# Shaping an antibody against Maturase K

An arginine sits in a loop of Maturase K from Rotaria, at a site where loops, strands and helices mix charged and nonpolar side chains. We explore that site by mutating an antibody Fv. All structures and outcomes here come from computer prediction, and real binding may differ.

The target, possibly a single domain of the protein: MPVQLKYLLVEKFQWLLHIIEYAFNQLKTYALSSVQYVEFTIPSCHRNSNESANIGKHLVPFLKLYMPHLQTLRLWRSDDFPWTNVRPDLPEGYYRKVLLHRWMKYLHTSESIAQQVTVFEQDLCQLVEQLKYFVFLDIYGVISYEKAQAYHSMIRTRFPNYRSHVDVSRFCLWL

The starting antibody: VH: QVQLQQSGAELMKPGASVKISCKATGYRILLFITAWVKQRPGHGLEWIGEIDPLDDTINYNEKFKGKATFTADTSSNTAYMQLSSLTSEDSAVYYCARNPPNRLYYDYWGQGTTLTVSS VL: DIQMTQTTSSLSASLGDRVTISCRASQDVSDLLNWYQQKPDGTVKLLIYYADKLESGVPSRFSGSGSGTDYSLTISNLEQEDIATYFCQQDADDSVTFGGGTKLEIK

Here is the predicted structure of the unmutated complex.
Amino acid sequence: MPVQLKYLLVEKFQWLLHIIEYAFNQLKTYALSSVQYVEFTIPSCHRNSNESANIGKHLVPFLKLYMPHLQTLRLWRSDDFPWTNVRPDLPEGYYRKVLLHRWMKYLHTSESIAQQVTVFEQDLCQLVEQLKYFVFLDIYGVISYEKAQAYHSMIRTRFPNYRSHVDVSRFCLWL
Amino acid sequence: QVQLQQSGAELMKPGASVKISCKATGYRILLFITAWVKQRPGHGLEWIGEIDPLDDTINYNEKFKGKATFTADTSSNTAYMQLSSLTSEDSAVYYCARNPPNRLYYDYWGQGTTLTVSS
Amino acid sequence: DIQMTQTTSSLSASLGDRVTISCRASQDVSDLLNWYQQKPDGTVKLLIYYADKLESGVPSRFSGSGSGTDYSLTISNLEQEDIATYFCQQDADDSVTFGGGTKLEIK
């Protein structure tokens, strides 16, 4: 008898990906198809390894394949709202101390903020286009006031017909 | 409001082990690095190491490898440091401190835990 | 490891004075230099990060300066609540190190 799972709370998205990869031949794509609400963290794209920083780009493809009826997604982020990283892969696999500091200073520049806005717009468009039943996105993070203003401006331009909320700690989008 | 609440003072005998807790409120330890710092009387502050629960990494100061062991229990929002094979050199005040992601400083500290190792 | 030196271990000053506490690194720390205040009860808090950035909620009478290997914390218009030990800390290499501390007393 199949179990109707509607709500899924998993601490880390990468754990869910890992579980599916090791069990995919035994777990059919329909095992999570009834899920309507999911909540987890995704690794930071700034302080973590190249592997960790690249986890978030798998989010929407995963949800489309395994949770096509998803209505609500809550993301807990340690910093920024986008789940696709803007950071280039590093030769040593992660930013160290001084390089992390220089990268973080770059992230506050107007050029970098414009790039981060573009990435977030692309992330949001991907989600909205590929999940047909999707209703509510809720993201917790920590961003500067200047970046919050830039995201808010993009949301009003790109998604004018949706209700939204943007501040230094939270992003919400209602479809 | 962000707060780190450490376990109480400990009086231990040489050779024993002790586990100091650091309970966080106002944030999820899953999303932050927790560092541990030692302060002996008349000495400065000495970094023991740090744990990042988000990507499951632990970094120890080489001086404390084999002495200190870090764990984190994200369900109770509590970080732990165990000190093994205690000697009088381990008598100190121990702090936990929060390192925000993508920052290189400690923005909140626990109140400190006094450890006394006596014969 | 990068060694952090605070040559003045204790300092006595009067209310209203301007006090400067020095910190020297054994090598360039690229402004990855922070200042902490430890009150007599053991409470520790961040004052200054990245050499010269004032932490939220810290009075503007605290300021940081310096670059490379030489850094300073300045406290202007000294107040009674500033009785504490002040530590510099570097985070520029694989380990974290602190200065020995400067204890500030007010007459």

Numbering runs sequentially along each chain instead of following an antibody scheme. Antibody residues are marked heavy or light, and unmarked residues belong to the target. That loop arginine is R47.

At the start, heavy CDR-H1 lies against the strand residues T41 and W76, while CDR-H2 meets K12, P43 and R47. CDR-H3 and the light chain reach the stretch from R96 to M104. Each mutant is built on and compared with the reference, the best design so far.

## Heavy L31Y

What does an aromatic ring do at this CDR-H1 position? Predicted affinity is far lower. The leucine rests against T41 and S78, whereas the tyrosine mutant has no reliable placement on the target. The ring may be too bulky, but there are no contacts to confirm it.

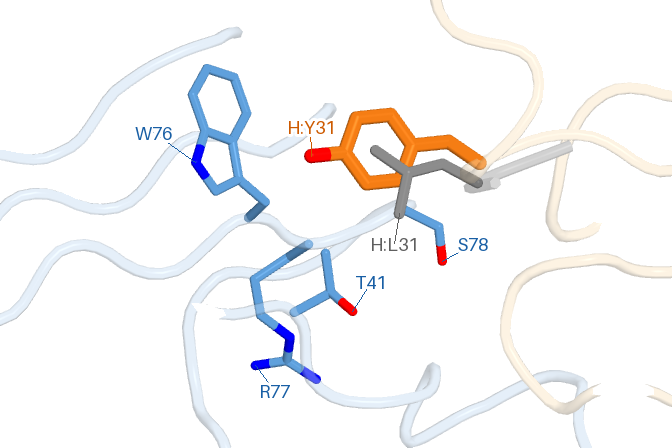
Heavy L31Y near T41, W76, R77 and S78, with the old side chain gray, the new one orange and target residues blue. Only one of the repeated predictions is pictured each time, with dashes for its possible hydrogen bonds; the description keeps to bonds found in a majority of the models.

## Heavy L54E and N99E, light D91N

How does the antibody fare with two acids added and one removed? It ranks better and becomes the reference. In CDR-H2, heavy E54 keeps the leucine's contact with P43 and backbone hydrogen bonds to K12 and Q14. It adds a salt bridge to R47 and hydrogen bonds to S78 and the S44 backbone.

Light N91 in CDR-L3 trades a salt bridge with K97 for a hydrogen bond, and heavy position 99 in CDR-H3 stays clear of the target. The new polar network is a plausible cause, though this mutant cannot separate the mutations.

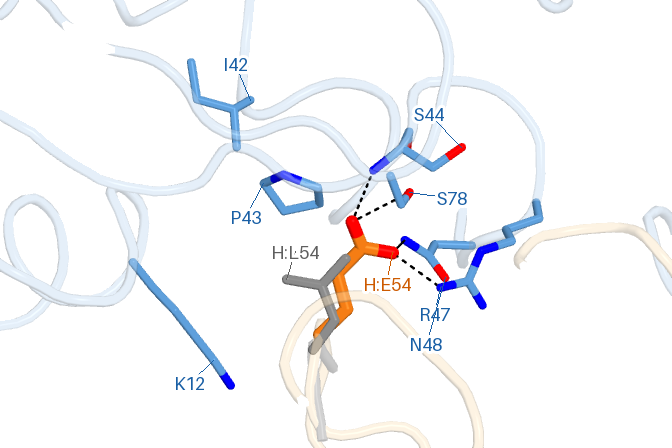
Heavy L54E beside P43, S44, R47 and S78.

## Heavy R28Y, light L32G

What if CDR-H1 gains a ring while CDR-L1 loses a side chain? The mutant ranks far worse. Heavy Y28 still lies against W76 and adds a hydrogen bond to E39. Light G32, however, gives up the leucine's contact with V98 and only grazes H101. The antibody shifts, and heavy E54 loses its bond to S78. Either mutation could be responsible.

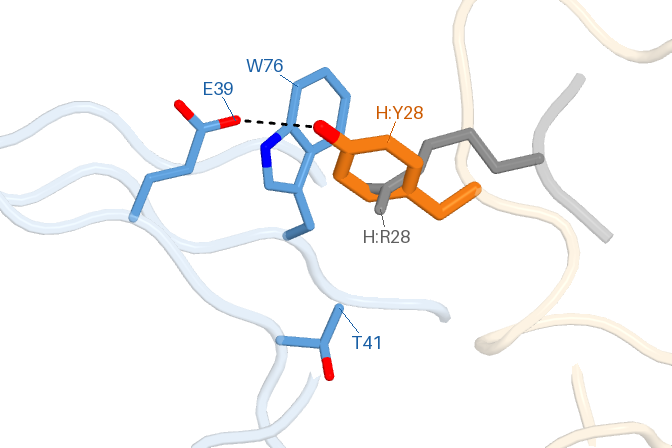
Heavy R28Y with E39, T41 and W76.

## Heavy R28F and D55F

Do phenylalanines suit CDR-H1 and CDR-H2? Together they lower predicted affinity. Heavy F55 spreads over P43, R47, N48 and S52, where the aspartate meets only N48, but heavy F28 loses the arginine's contact with W76. Covering more of the loop does not guarantee a better design.

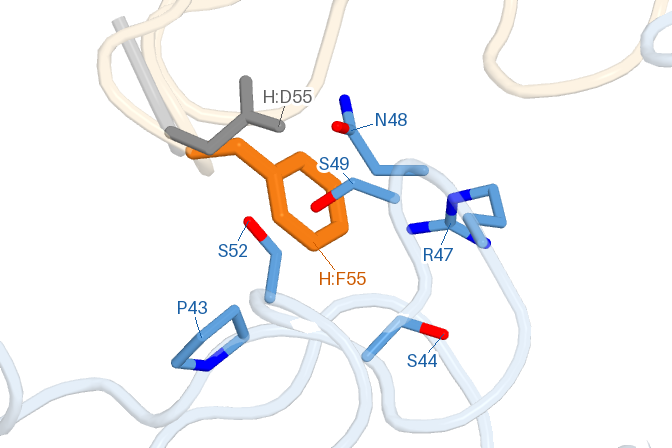
Heavy D55F near P43, R47, N48 and S52.

## Heavy L31E and P101A

What follows from an acid in CDR-H1 and an alanine in CDR-H3? Modelled affinity is much lower. In the reference, heavy L31 nestles among T41, W76, R77 and S78, and heavy P101 leans on R47 and S78. The mutant cannot be placed with confidence, so its contacts offer no explanation.

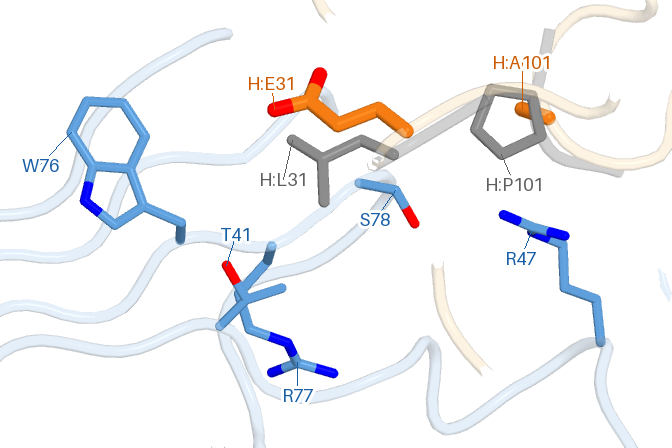
Heavy L31E and P101A around T41, R47, W76, R77 and S78.

## Heavy L31E, light D94K

And if that acid is paired with a charge reversal in CDR-L3? This pair ranks far worse. Heavy E31 abandons the leucine's contacts and merely brushes R47, while heavy R28 comes away from W76. Light K94 forfeits the aspartate's salt bridge with R96, as expected when both side chains are positive.

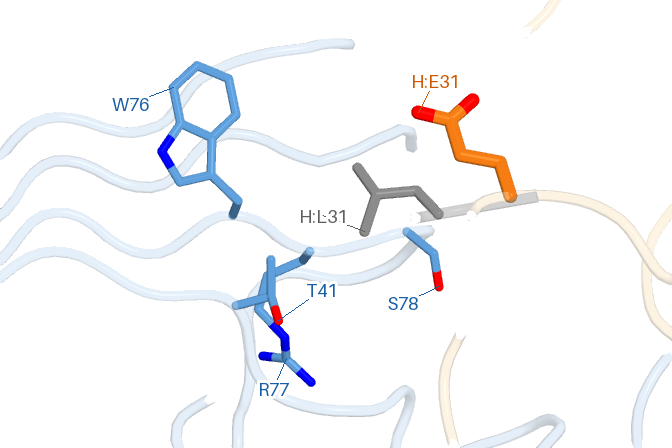
Heavy L31E with T41, W76, R77 and S78.

## Heavy R28S, E54G and D55L

How do two smaller residues and a leucine compare with three charged ones? They rank worse. Heavy S28 no longer reaches W76, and heavy G54 has no side chain to bond with R47, S44 or S78. Heavy L55 adds contact with P43 alongside N48, apparently too little to compensate.

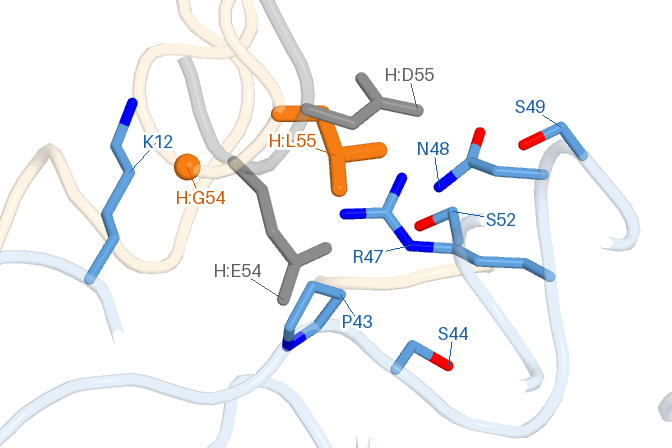
Heavy E54G and D55L near K12, P43, S44, R47 and N48.

## Heavy D55Q

What does a longer, neutral side chain do here? Predicted affinity is higher, and this mutant takes over as the reference. The aspartate rests on N48, whereas the glutamine hydrogen-bonds to S52. Extra reach may help, as may removing one charge from an acidic CDR-H2.

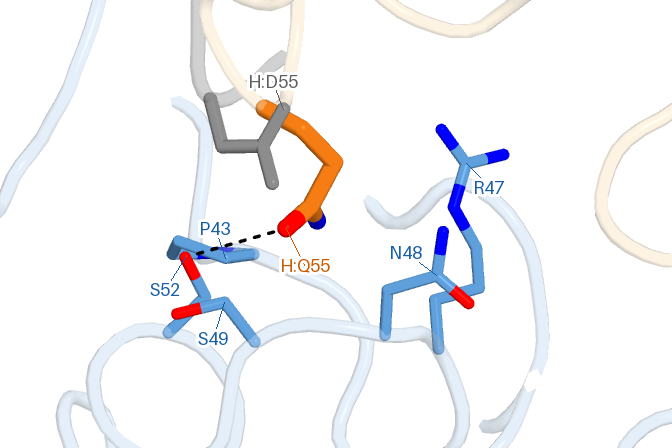
Heavy D55Q beside N48, S49 and S52.

## Heavy E54L, Q55D and P101A

What happens when CDR-H2 reverts to its starting sequence and CDR-H3 loses a proline? The design ranks worse. Heavy L54 touches T41 and P43 but cannot form the bonds to R47 and S78, and heavy D55 bonds to N48 instead of S52. Heavy A101 keeps the proline's partners, R47 and S78, so the reversions seem the likelier cause.

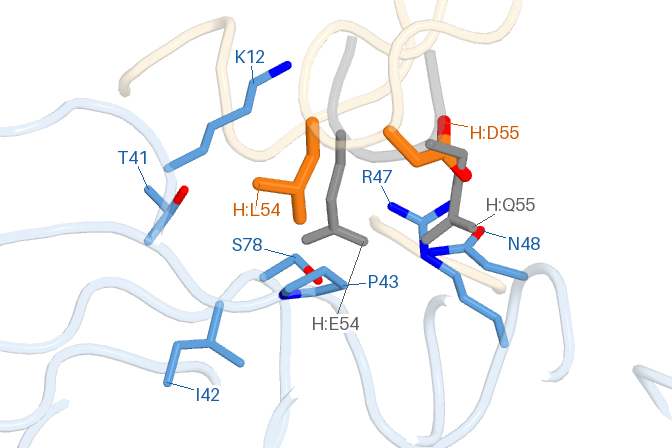
Heavy E54L and Q55D with T41, P43, R47, N48 and S78.

## Heavy E54V

Can valine stand in for the glutamate? Computed affinity is far lower. The contact with P43 and the bonds to R47 and S78 vanish, leaving only a faint touch on K12 and N48. Heavy Q55 also lets go of S52. A short, branched, nonpolar side chain seems poorly matched to this polar spot.

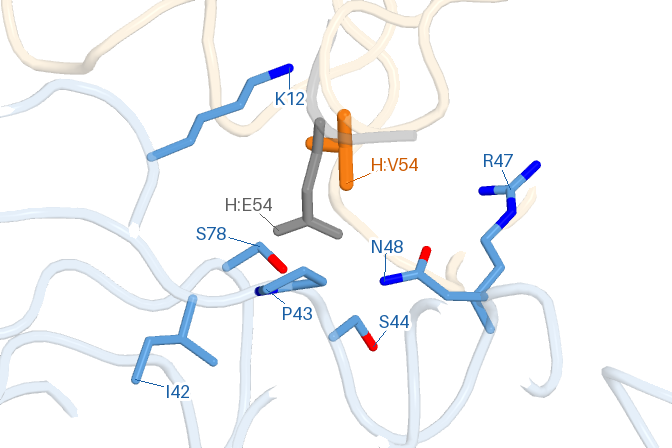
Heavy E54V near K12, P43, R47, N48 and S78.

## Heavy R28T and Q55N

Does shortening these two side chains matter? The mutant ranks much worse. Heavy N55 keeps the hydrogen bond to S52 and adds one to N48. Heavy T28, though, falls short of W76, and heavy L31 loses R77. This points toward a loosened CDR-H1, without clearing the asparagine.

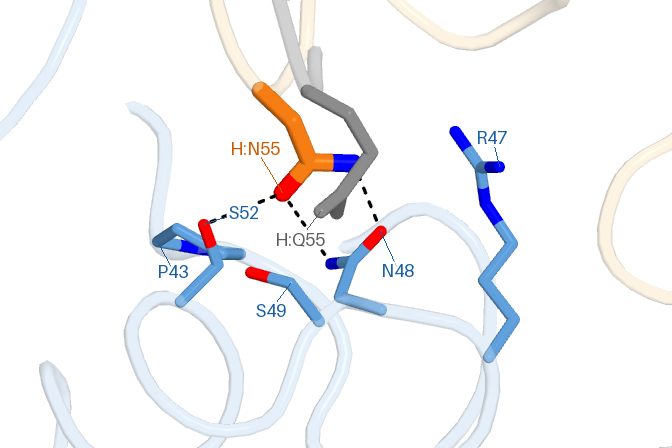
Heavy Q55N beside N48 and S52.

## Heavy E54F, light A92D

What about a ring in CDR-H2 and another acid in CDR-L3? Predicted affinity ends up far lower. Heavy F54 covers T41, I42, P43, R77 and S78 but has no charge for R47. Light D92 makes a backbone hydrogen bond to K97, which the alanine only skims. The antibody shifts and heavy L31 loses R77 and S78, suggesting that the ring competes with the leucine for space.

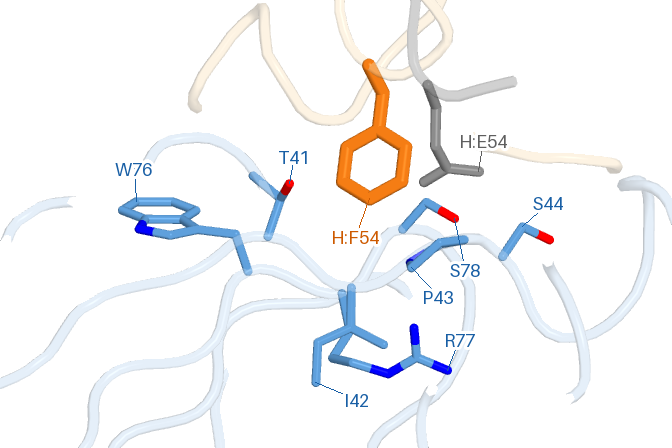
Heavy E54F with T41, I42, P43, R77 and S78.

## Heavy F32S, light S95A

Can smaller residues at these CDR-H1 and CDR-L3 positions make a difference? The mutant ranks better and is the new reference. Neither position has a lasting contact with the target before or after, and heavy Q55 even loses its bond to S52. The contacts do not explain the gain, which might come from loop shape.

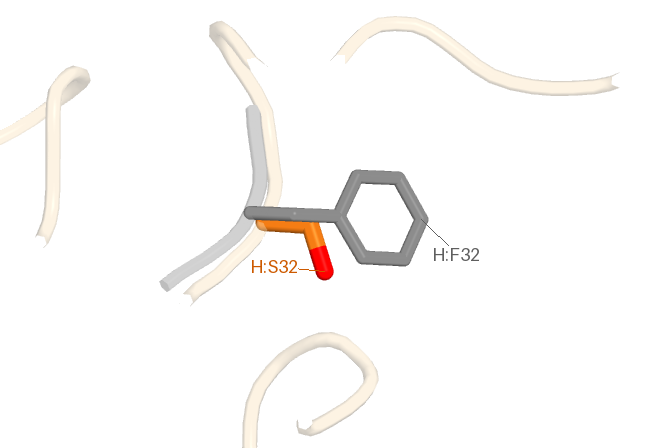
Heavy F32S, with no target residue close enough to draw.

## Heavy L31E

How does this glutamate behave on its own? It ranks far worse. Of the leucine's partners, T41, W76 and R77 are lost and only S78 remains. Heavy E54 also rearranges, losing its backbone bond to K12. Although R77 is positive, this spot appears to favor nonpolar packing over an opposite charge.

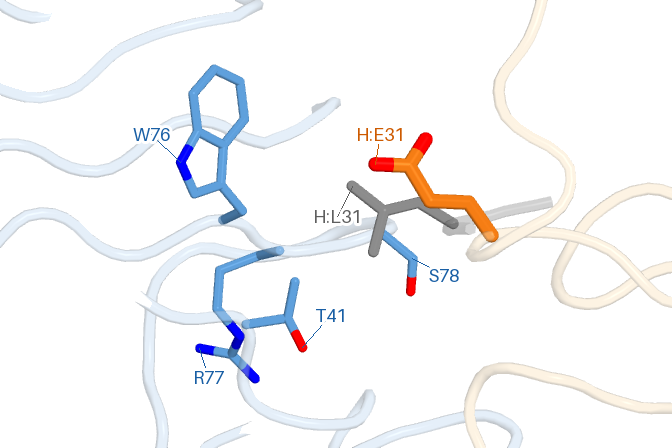
Heavy L31E among T41, W76, R77 and S78.

## Heavy E54A

What does trimming this side chain to a methyl group do? Expected affinity is lower. Alanine loses P43, S44, R47 and S78, and only grazes K12 and Q14. Like valine, it is the sole mutation here, which supports the idea that the glutamate's reach and charge matter.

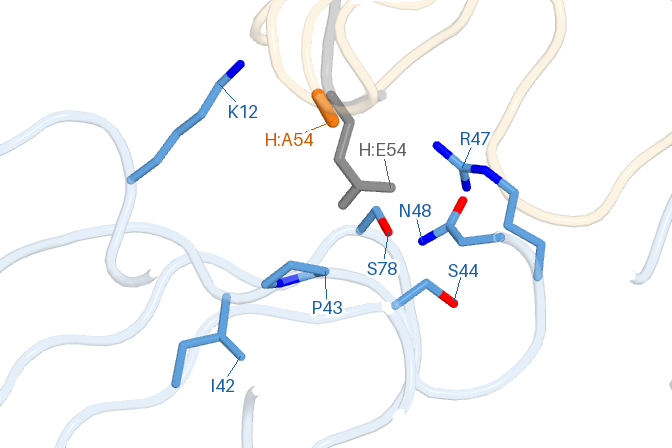
Heavy E54A near K12, P43, S44, R47 and S78.

## Light L32A and V96D

What comes of a smaller residue in CDR-L1 and an added charge in CDR-L3? The pair ranks worse. Light D96 forms a salt bridge with K97, which the valine hardly meets. Light A32 keeps H101, but both it and light S30 lose V98. The bridge may not repay the lost nonpolar contact.

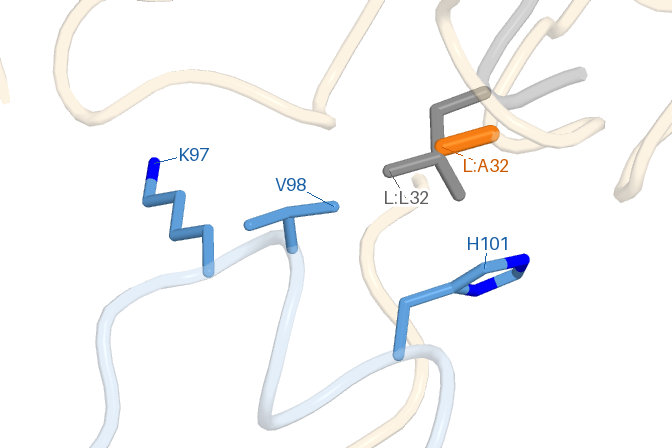
Light L32A with K97, V98 and H101.

## Heavy P101R, light S30L

Do larger side chains in CDR-H3 and CDR-L1 help? Predicted affinity is lower. Light L30 touches V98 just as the serine does. Heavy R101 extends beyond the proline's contact with S78 to S44 and R47, and hydrogen-bonds to N48. Yet heavy D52 and E54 both lose their salt bridges to R47, perhaps because the new positive charge disrupts them.

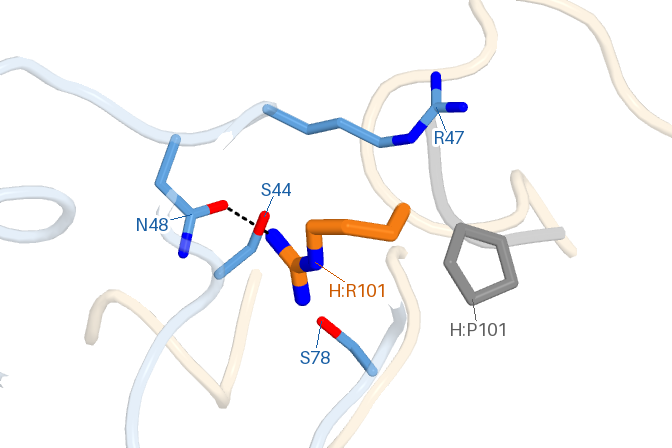
Heavy P101R beside S44, R47, N48 and S78.

## The final design

The best design carries heavy F32S, L54E, D55Q and N99E with light D91N and S95A. It ranks far better than the start, and its interface is predicted with confidence.

Its sequences: VH: QVQLQQSGAELMKPGASVKISCKATGYRILLSITAWVKQRPGHGLEWIGEIDPEQDTINYNEKFKGKATFTADTSSNTAYMQLSSLTSEDSAVYYCAREPPNRLYYDYWGQGTTLTVSS VL: DIQMTQTTSSLSASLGDRVTISCRASQDVSDLLNWYQQKPDGTVKLLIYYADKLESGVPSRFSGSGSGTDYSLTISNLEQEDIATYFCQQNADDAVTFGGGTKLEIK

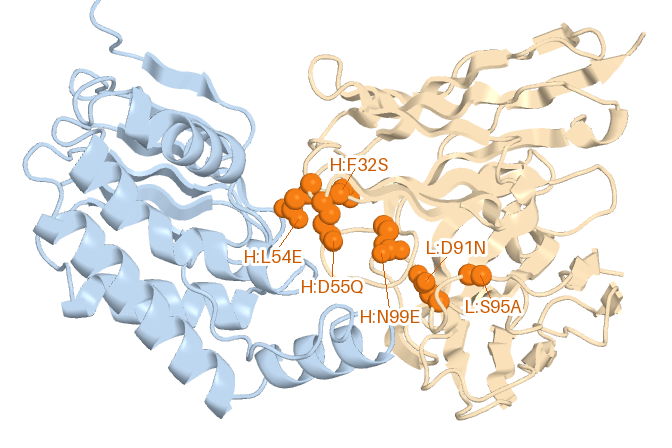
The final complex, with the target pale blue, the antibody pale orange and side chains that differ from the start as orange spheres.

## What this target wants

The clearest predicted preferences are at heavy 31 and 54. Heavy 31 favors leucine against T41, W76, R77 and S78. Heavy 54 favors glutamate, which joins heavy D52 in pairing with R47 and also bonds to S44 and S78. Next door, neutral glutamine at heavy 55 is preferred to aspartate and finishes bonded to N48.

The predictions also favor keeping heavy R28 on W76, light L32 on V98 and H101, and light D94 paired with R96, though these positions change only alongside others. Heavy D56 at K12, heavy N102 at D79 and heavy L30 and T74 at E11 contribute contacts but remain untested.

The modelled results argue against tyrosine or glutamate at heavy 31, nonpolar replacements at heavy 54 and, more tentatively, a positive charge beside R47. They give little reward for extra contacts that come at the expense of the leucine's packing or the acids around that arginine.